User: The target is a bacterial RNA-binding protein S4, possibly a single domain of it, and the binder is an antibody Fv.

Target sequence: MEIIEFELKDEYIELNKLLKFTGVCDTGGDAKMSIDQGLVKYNNQVETQRRKKVRKGDTIQFQQYQIEIR

Starting design: VH: EVQLVESGGGLVQPGGSLRLSCAASGFKFEYHKMNWVRQAPGKGLEWVGEIKMKVFNYTTHYAESVKGRFTISRDDSKNSLYLQMNSLKTEDTAVYYCARLSSGRGPSKDSPPTKSPWGQGTTVTVSS VL: DIVMTQTPLSLSVTPGQPASISCKSSQSVVDDLGFTYLNWVLQKPGQSPQRLIYEVSNRASGVPDRFSGSGSGTDFTLKISRVEAEDVGVYYCMQDLSPTTFGQGTKLEIK

Here is the predicted structure of the unmutated complex.
């Protein structure tokens, strides 16, 4: 599992945008599709809401990546 | 060290077929969308097509100029990308590159992964 | 397909002088999340292409800070503040929103 530390500058970031911004997804379309297909975990639970608000302290898992929000 | 090495180019007659290979090393090939790009002699770069990762069911997209004639595939266990070219035309004469075209930003600040790797190319000549 | 139009197609520049290349897209290269899929690629003589700039203005690793990118929507610019001999080659803008397309290229020469 490869750990990515993401520094959140705003109150939150939408899940689909986070996946593209960190580069774990190549495009916004790939991010949306991955969430829709249940391939993304938000705090250890499968998340299907594309615009799920991700906040400091949250953890996102996708493929080999774990994104830790700080 | 990230490397992409193309092979399988050669001389072929119009209407013929040829299969190109690209060997990848130095990165997690299975986690990246891969592309073929070509360059005809004295011309600019032309995108040929792409193939997505297993998680996206290896979905492919092609430039209109090659659609229906070319097929992109990959074998993640061999870190290999392929281009099957059928019904070749003289207009297909080019150097063919495999490339990782997506943003070089990567999920971390680690260098040197910010460069997109391109292979050195393999030459296809379609001539009578 | 999104057409990428570069101007000029050829530049001849005295060493140490600035250079500027324009790229215009036939339609927006910005997605509904606000990401802009505009890149600049350099092909030096006898070499494979290499990335210079991604997402409009970000330099790839190892690219000197004399290279800068700017623009928004459909209008983009690559600038070289002081051209050096090693900068010779063909510069392409490229969009990868879908499907990937390249500009015609701008050949940079030293005069």

Where on the target does the antibody sit?

Expert: It covers a largely helical surface and the adjoining loops. All structures and binding changes discussed here are computed predictions, not experimental observations. Numbering runs sequentially along each chain, with HC for heavy and LC for light.

LC L33, F35 and Y37 lie against a patch formed by target N16, K17, K20, F21, T27, G28 and K32, while LC D32 and E55 make salt bridges to target K32 and K20, respectively. HC K52 pairs with target D30, and other HC residues reach target D26, M33, L39, Q63 and Q64.

User: What does HC P113L do?

Expert: This mutant outperforms the starting design in silico and becomes the baseline. The CDR-H3 proline has no lasting contact with the target, whereas leucine reaches the ring of target Y65, plausibly burying more nonpolar surface. Elsewhere, HC R105 gains a backbone-to-backbone hydrogen bond with target F21, and HC S102 loses its hydrogen bond to target D26.

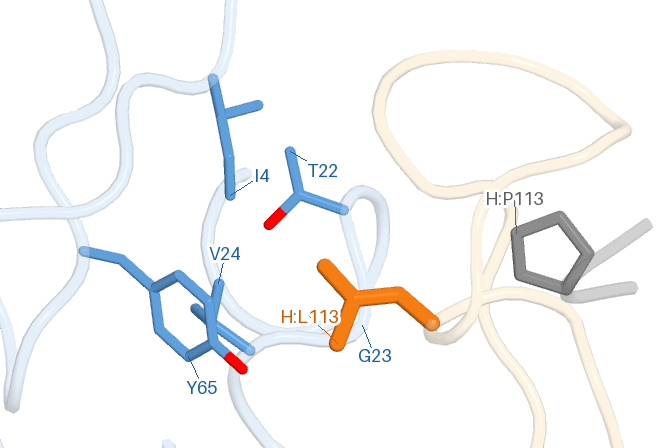
HC P113L, with the old binder overlaid on the new pose, shows the old side chain in gray, the new in orange, and target G23, V24 and Y65 in blue. The close-ups each come from a single predicted structure, whose polar contacts are dashed; the text follows the consensus of the predictions, so the two can differ.

User: How does LC Y37L compare with that baseline?

Expert: The modelled interaction gets much weaker. This CDR-L1 tyrosine rests against target K20 and T27 and hydrogen-bonds to the backbone of G28. Leucine, shorter and without a hydroxyl, only grazes K20, so the loss of both packing and the hydrogen bond probably explains the drop.

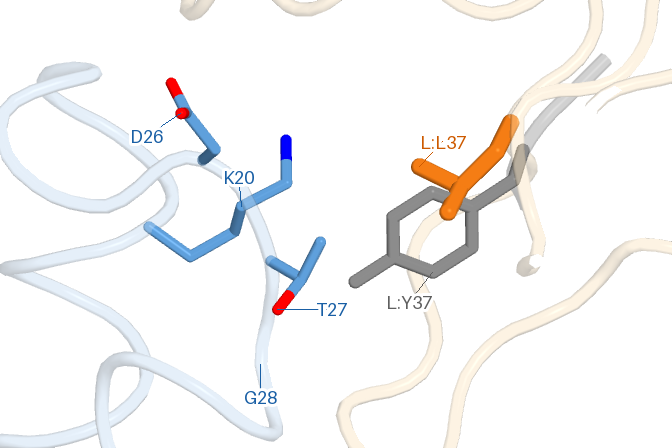
LC Y37L is shown beside target K20, D26, T27 and G28.

User: And LC Y37E, at the same position?

Expert: It also underperforms by a wide margin in silico. Glutamate forms a salt bridge with target K20, and LC L33 picks up contact with that lysine, but the tyrosine's contacts with target T27 and G28 disappear. A complementary charge apparently cannot replace the ring and its hydroxyl.

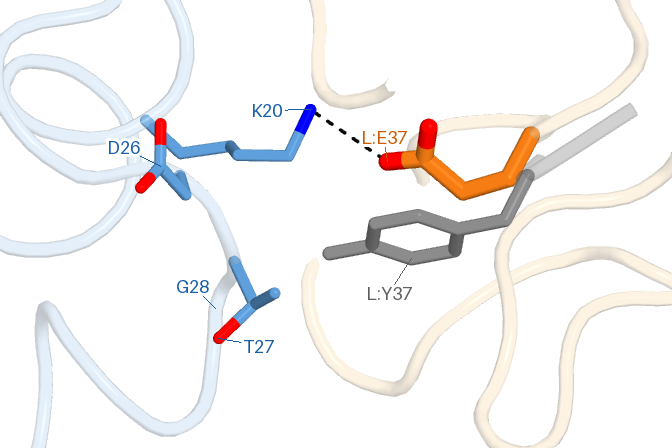
LC Y37E appears with target K20, D26, T27 and G28.

User: What about LC L33Y?

Expert: The result is a far weaker modelled interaction. In the baseline, this CDR-L1 leucine fits against target N16, K17 and G28. Tyrosine keeps N16 and G28 but trades K17 for K32, and the salt bridge between LC D32 and target K32 is lost. The larger ring may disturb that neighbouring charge pair.

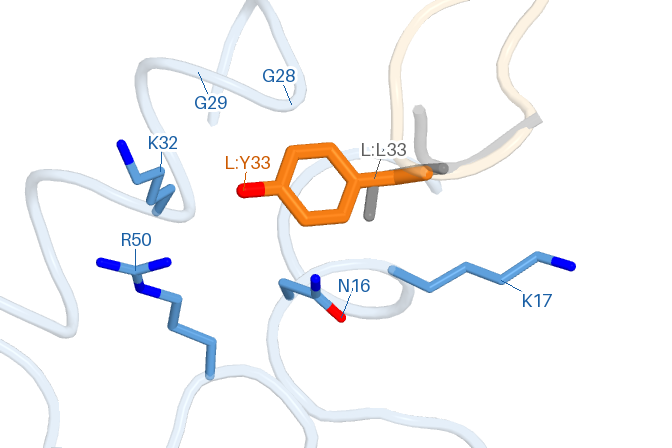
LC L33Y is drawn among target N16, K17, G28 and K32.

User: How does HC Y31P fare?

Expert: The modelled interaction gets stronger, so this mutation joins HC P113L in the baseline. Proline keeps the tyrosine's contacts with target Q63 and Q64 and adds Y65. Nearby, HC K28 now meets target E2 and Y65, and HC E30 hydrogen-bonds to target Q64. Proline restricts the backbone, which may favor a CDR-H1 shape suited to this edge of the site.

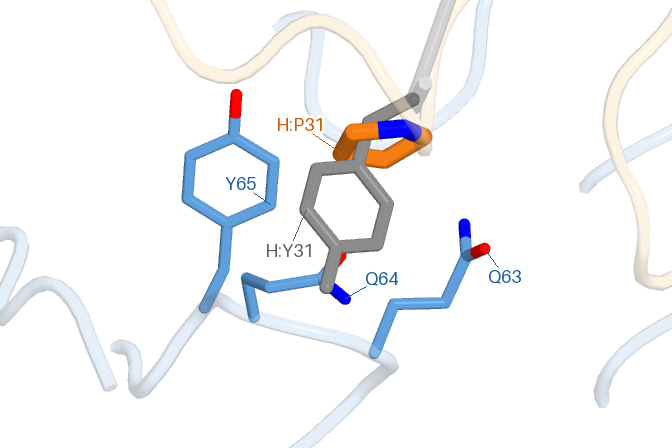
HC Y31P is shown with target Q63, Q64 and Y65.

User: What happens with HC G104Q?

Expert: It underperforms the new baseline in silico. The CDR-H3 glycine lightly brushes target K20 through G23, while glutamine settles against G23 alone. The contacts just gained by HC K28 and E30 also vanish. The loop may need glycine's small size or flexibility here.

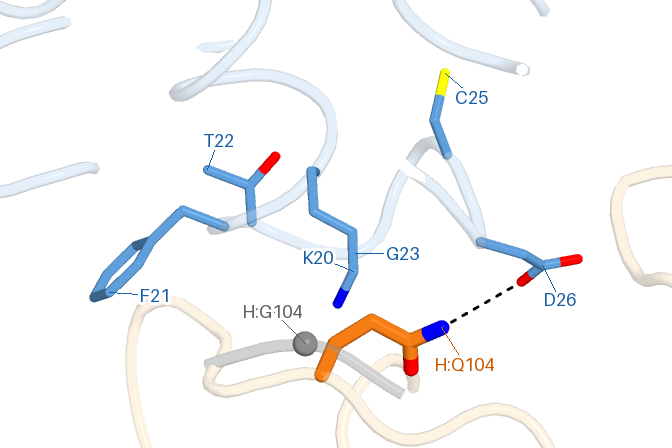
HC G104Q appears near target K20, F21, T22 and G23.

User: And LC F35M?

Expert: This mutation weakens the modelled interaction. Methionine preserves the CDR-L1 phenylalanine's contacts with target K17 and K20 but misses F21, suggesting that contact between the two aromatic residues matters. HC L113 also loses target V24, and LC L33 loses target G28. New contacts from HC P31 to target Q63 and HC F56 to target S34 do not appear to compensate.

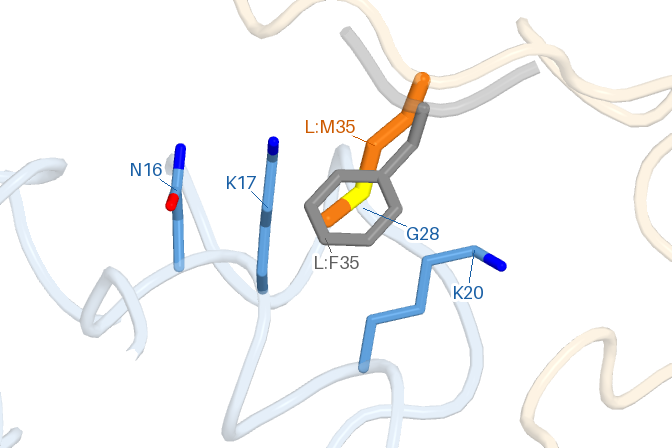
LC F35M is shown by target N16, K17, K20 and G28, with the old binder overlaid on the new pose.

User: What is the effect of HC E30Q?

Expert: The mutant performs about the same in silico, so the baseline keeps glutamate. That CDR-H1 residue hydrogen-bonds to target Q64, while glutamine only skims Q63 and Q64. The bond seems to contribute little, perhaps because water can satisfy these polar groups equally well.

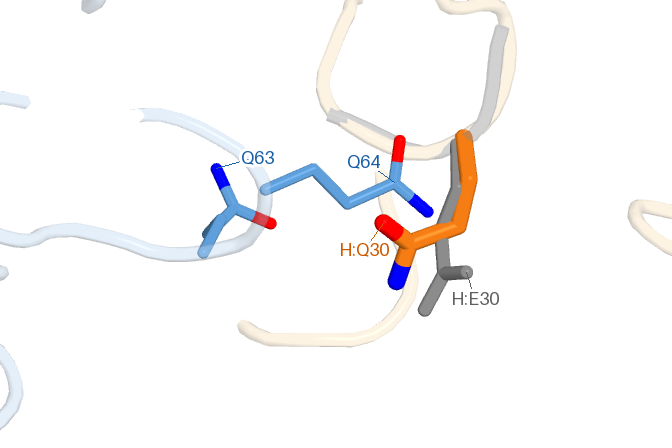
HC E30Q is drawn next to target Q63 and Q64.

User: How about HC P107A?

Expert: The modelled interaction is essentially unchanged, and proline stays. Contact from this CDR-H3 position shifts from target I4 to E5. HC K28 loses target Y65 and HC H32 loses a hydrogen bond to target D26, with no evident net cost.

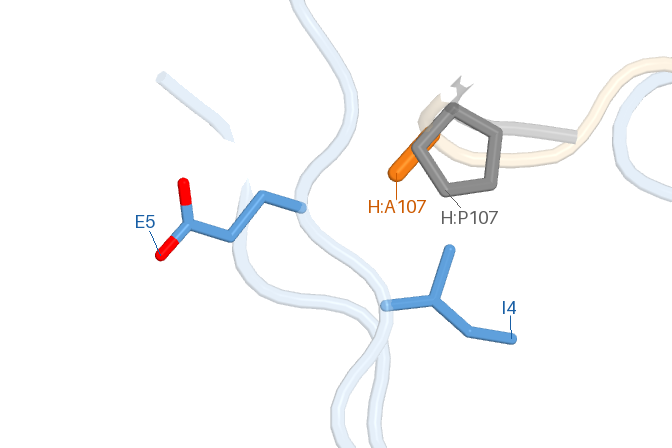
HC P107A appears alongside target I4 and E5.

User: What does HC F56N give?

Expert: It comes out level with the baseline in silico and is not carried forward. The CDR-H2 phenylalanine lies against target D30 and M33, and asparagine retains only M33. A large aromatic side chain seems dispensable here.

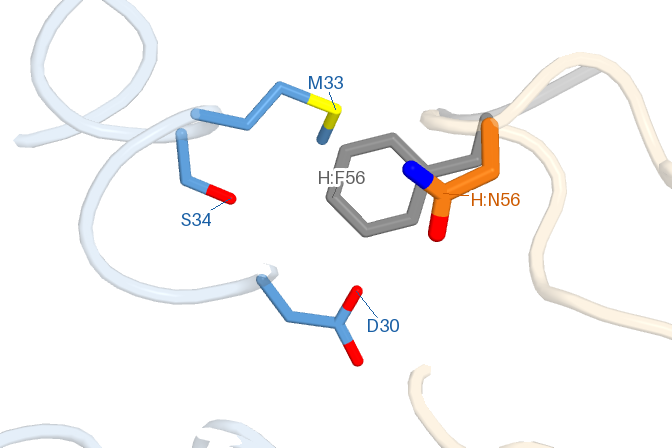
HC F56N is shown with target D30, M33 and S34.

User: And HC S102G?

Expert: This mutant outperforms the baseline in silico and replaces it. The CDR-H3 serine sits against target D26; glycine hardly reaches it, and neighbouring HC S103 takes over the contact. HC F56 gains target S34, HC R105 approaches the similarly charged target K20, and HC K28 and E30 lose their contacts with target E2, Y65 and Q64. These mixed changes do not clearly explain the gain, though glycine may let the loop settle more comfortably.

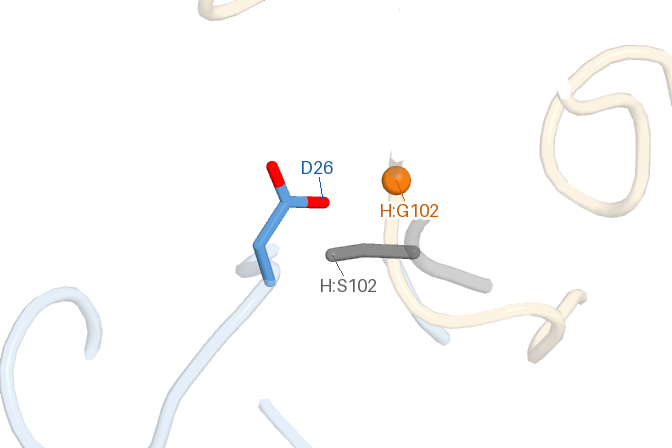
HC S102G is drawn beside target D26.

User: How does HC P107L do on that background?

Expert: There is no appreciable change in the modelled interaction, so the baseline stands. Leucine keeps the proline's contact with target I4 and adds F6 and T22. HC P31, H32 and R105 gain contacts, while HC F56 loses target S34 and HC S103 loses target D26. Together with the alanine mutant, this suggests a tolerant position where extra packing brings little.

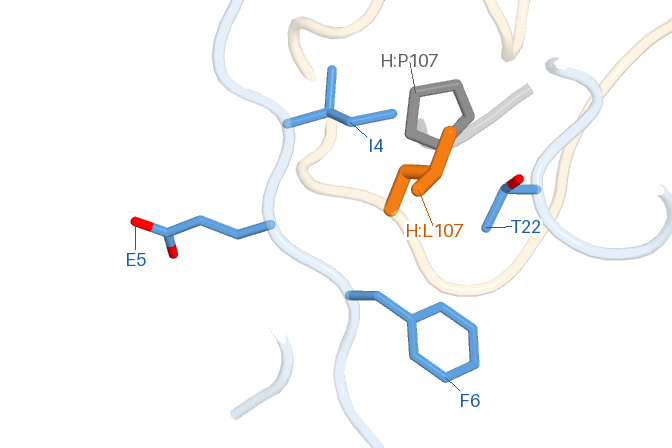
HC P107L appears with target I4, E5, F6 and T22.

User: What about HC R105F?

Expert: In silico, it underperforms. The CDR-H3 arginine leans on target F21 while lying near the positive charge of target K20. Phenylalanine removes that apparent repulsion, keeps the F21 packing and adds a backbone hydrogen bond to it, and HC K28, E30 and P31 gain contacts too. HC S103 does lose target D26, but overall the contacts fail to account for the decline.

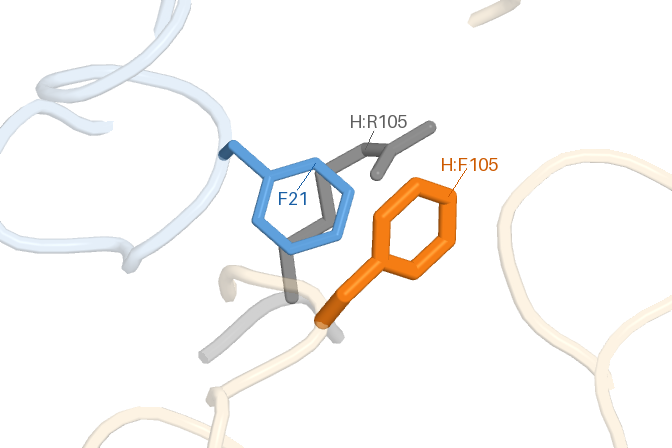
HC R105F is shown at target F21, with the old binder overlaid on the new pose.

User: What follows from HC K52V?

Expert: The modelled interaction gets weaker. The CDR-H2 lysine forms a salt bridge with target D30, whereas the short, uncharged valine makes no persistent contact. Losing that pair is the likely cause, although HC S103 also leaves target D26. Added contacts from HC K28, E30 and P31 do not seem to make up for it.

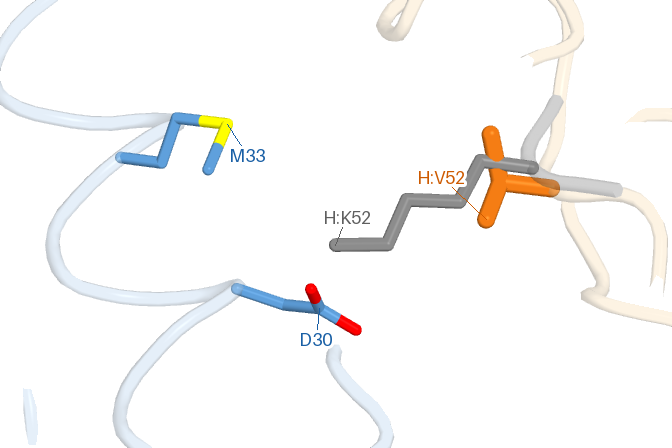
HC K52V is drawn with target D30 and M33.

User: And HC H32I?

Expert: This mutant underperforms the baseline in silico. Histidine and isoleucine both make only glancing contact with target Y65 from CDR-H1, so the direct contacts explain little. HC S103 again loses target D26, which could reflect an indirect effect on CDR-H3.

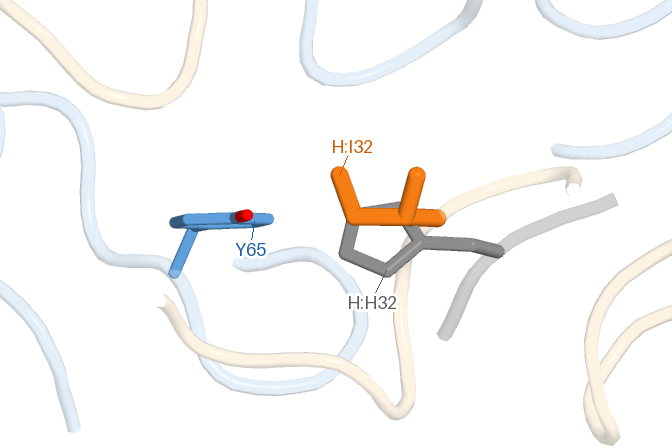
HC H32I appears next to target Y65.

User: How does HC F56I compare?

Expert: The modelled interaction holds about steady, and phenylalanine remains. In the current baseline its ring touches target D30, M33 and S34, while isoleucine touches just M33. As with asparagine, a smaller footprint that includes M33 seems sufficient.

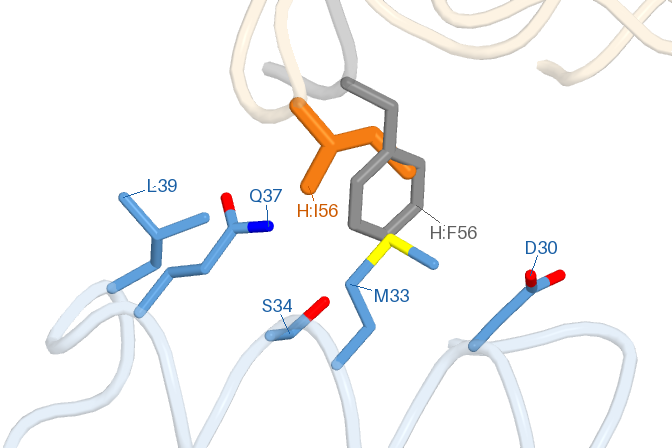
HC F56I is shown among target D30, M33, S34, Q37 and L39.

User: What does HC R105G do?

Expert: It gives a weaker modelled interaction. The arginine's packing against target F21 gives way to faint contact with F21, T22 and G23. HC G106 and H32 gain hydrogen bonds to target F21 and Y65, respectively, and HC F56 loses target S34. Lost packing cannot be the whole story at this position, since phenylalanine keeps it and still underperforms in silico. Arginine may support the loop in a way the contacts do not reveal.

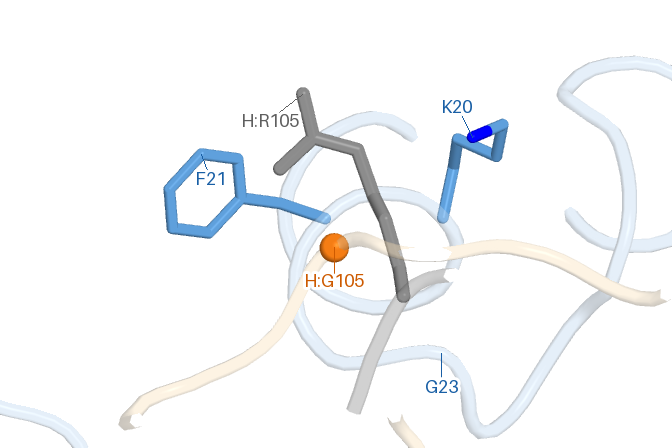
HC R105G is drawn near target K20, F21 and G23.

User: How about HC K109P?

Expert: The mutant underperforms in silico. Neither lysine nor proline has a stable target contact at this CDR-H3 position, so the effect is presumably indirect, perhaps through a constrained backbone. HC S103 loses target D26 and HC R105 moves away from target K20, while HC K28, E30 and P31 gain contacts.

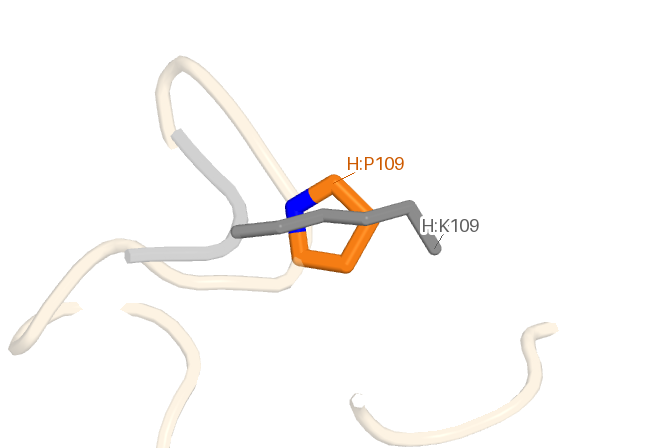
HC K109P is shown with no target residue close enough to draw.

User: Which design is best overall?

Expert: It is HC Y31P/S102G/P113L with the LC unchanged. It far outperforms the starting design in silico, and its interface is predicted with confidence.

Final design: VH: EVQLVESGGGLVQPGGSLRLSCAASGFKFEPHKMNWVRQAPGKGLEWVGEIKMKVFNYTTHYAESVKGRFTISRDDSKNSLYLQMNSLKTEDTAVYYCARLGSGRGPSKDSPLTKSPWGQGTTVTVSS VL: DIVMTQTPLSLSVTPGQPASISCKSSQSVVDDLGFTYLNWVLQKPGQSPQRLIYEVSNRASGVPDRFSGSGSGTDFTLKISRVEAEDVGVYYCMQDLSPTTFGQGTKLEIK

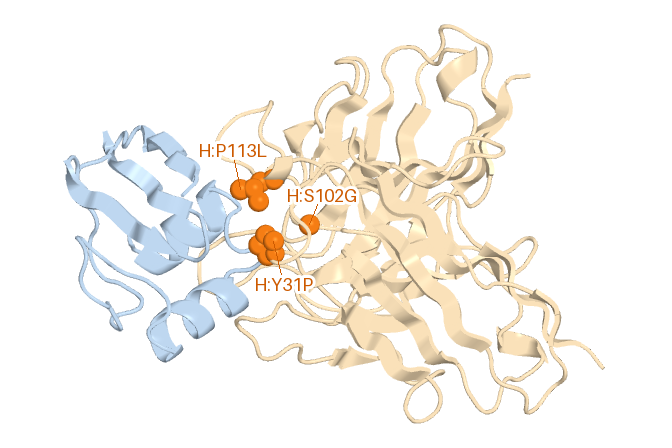
The whole final complex shows the target in pale blue and the binder in pale orange, with HC Y31P/S102G/P113L as orange spheres.

User: So what does this target want from a binder?

Expert: The predictions favor a closely fitted CDR-L1 above all. That means tyrosine at LC 37 to cover target K20 and T27 and hydrogen-bond to G28, leucine at LC 33 beside target N16 and K17, and an aromatic ring at LC 35 reaching target F21. They also favor a positive side chain at HC 52 opposite target D30. LC D32 and E55 pair with target K32 and K20, though no mutant tests them directly.

In the HC loops, the predictions prefer leucine at 113, which ends up against target G23, V24 and Y65, along with proline at 31, glycine at 102 and 104, and arginine at 105 against target F21. HC 30, 56 and 107 tolerate the substitutions tried.

The changes to avoid most are replacing LC Y37 with an aliphatic or acidic residue and putting a bulky ring at LC 33. Isoleucine at HC 32 and proline at HC 109 also weaken predicted binding despite little or no direct contact, so the predictions favor preserving the residues that may shape the loops as well as those that touch the target.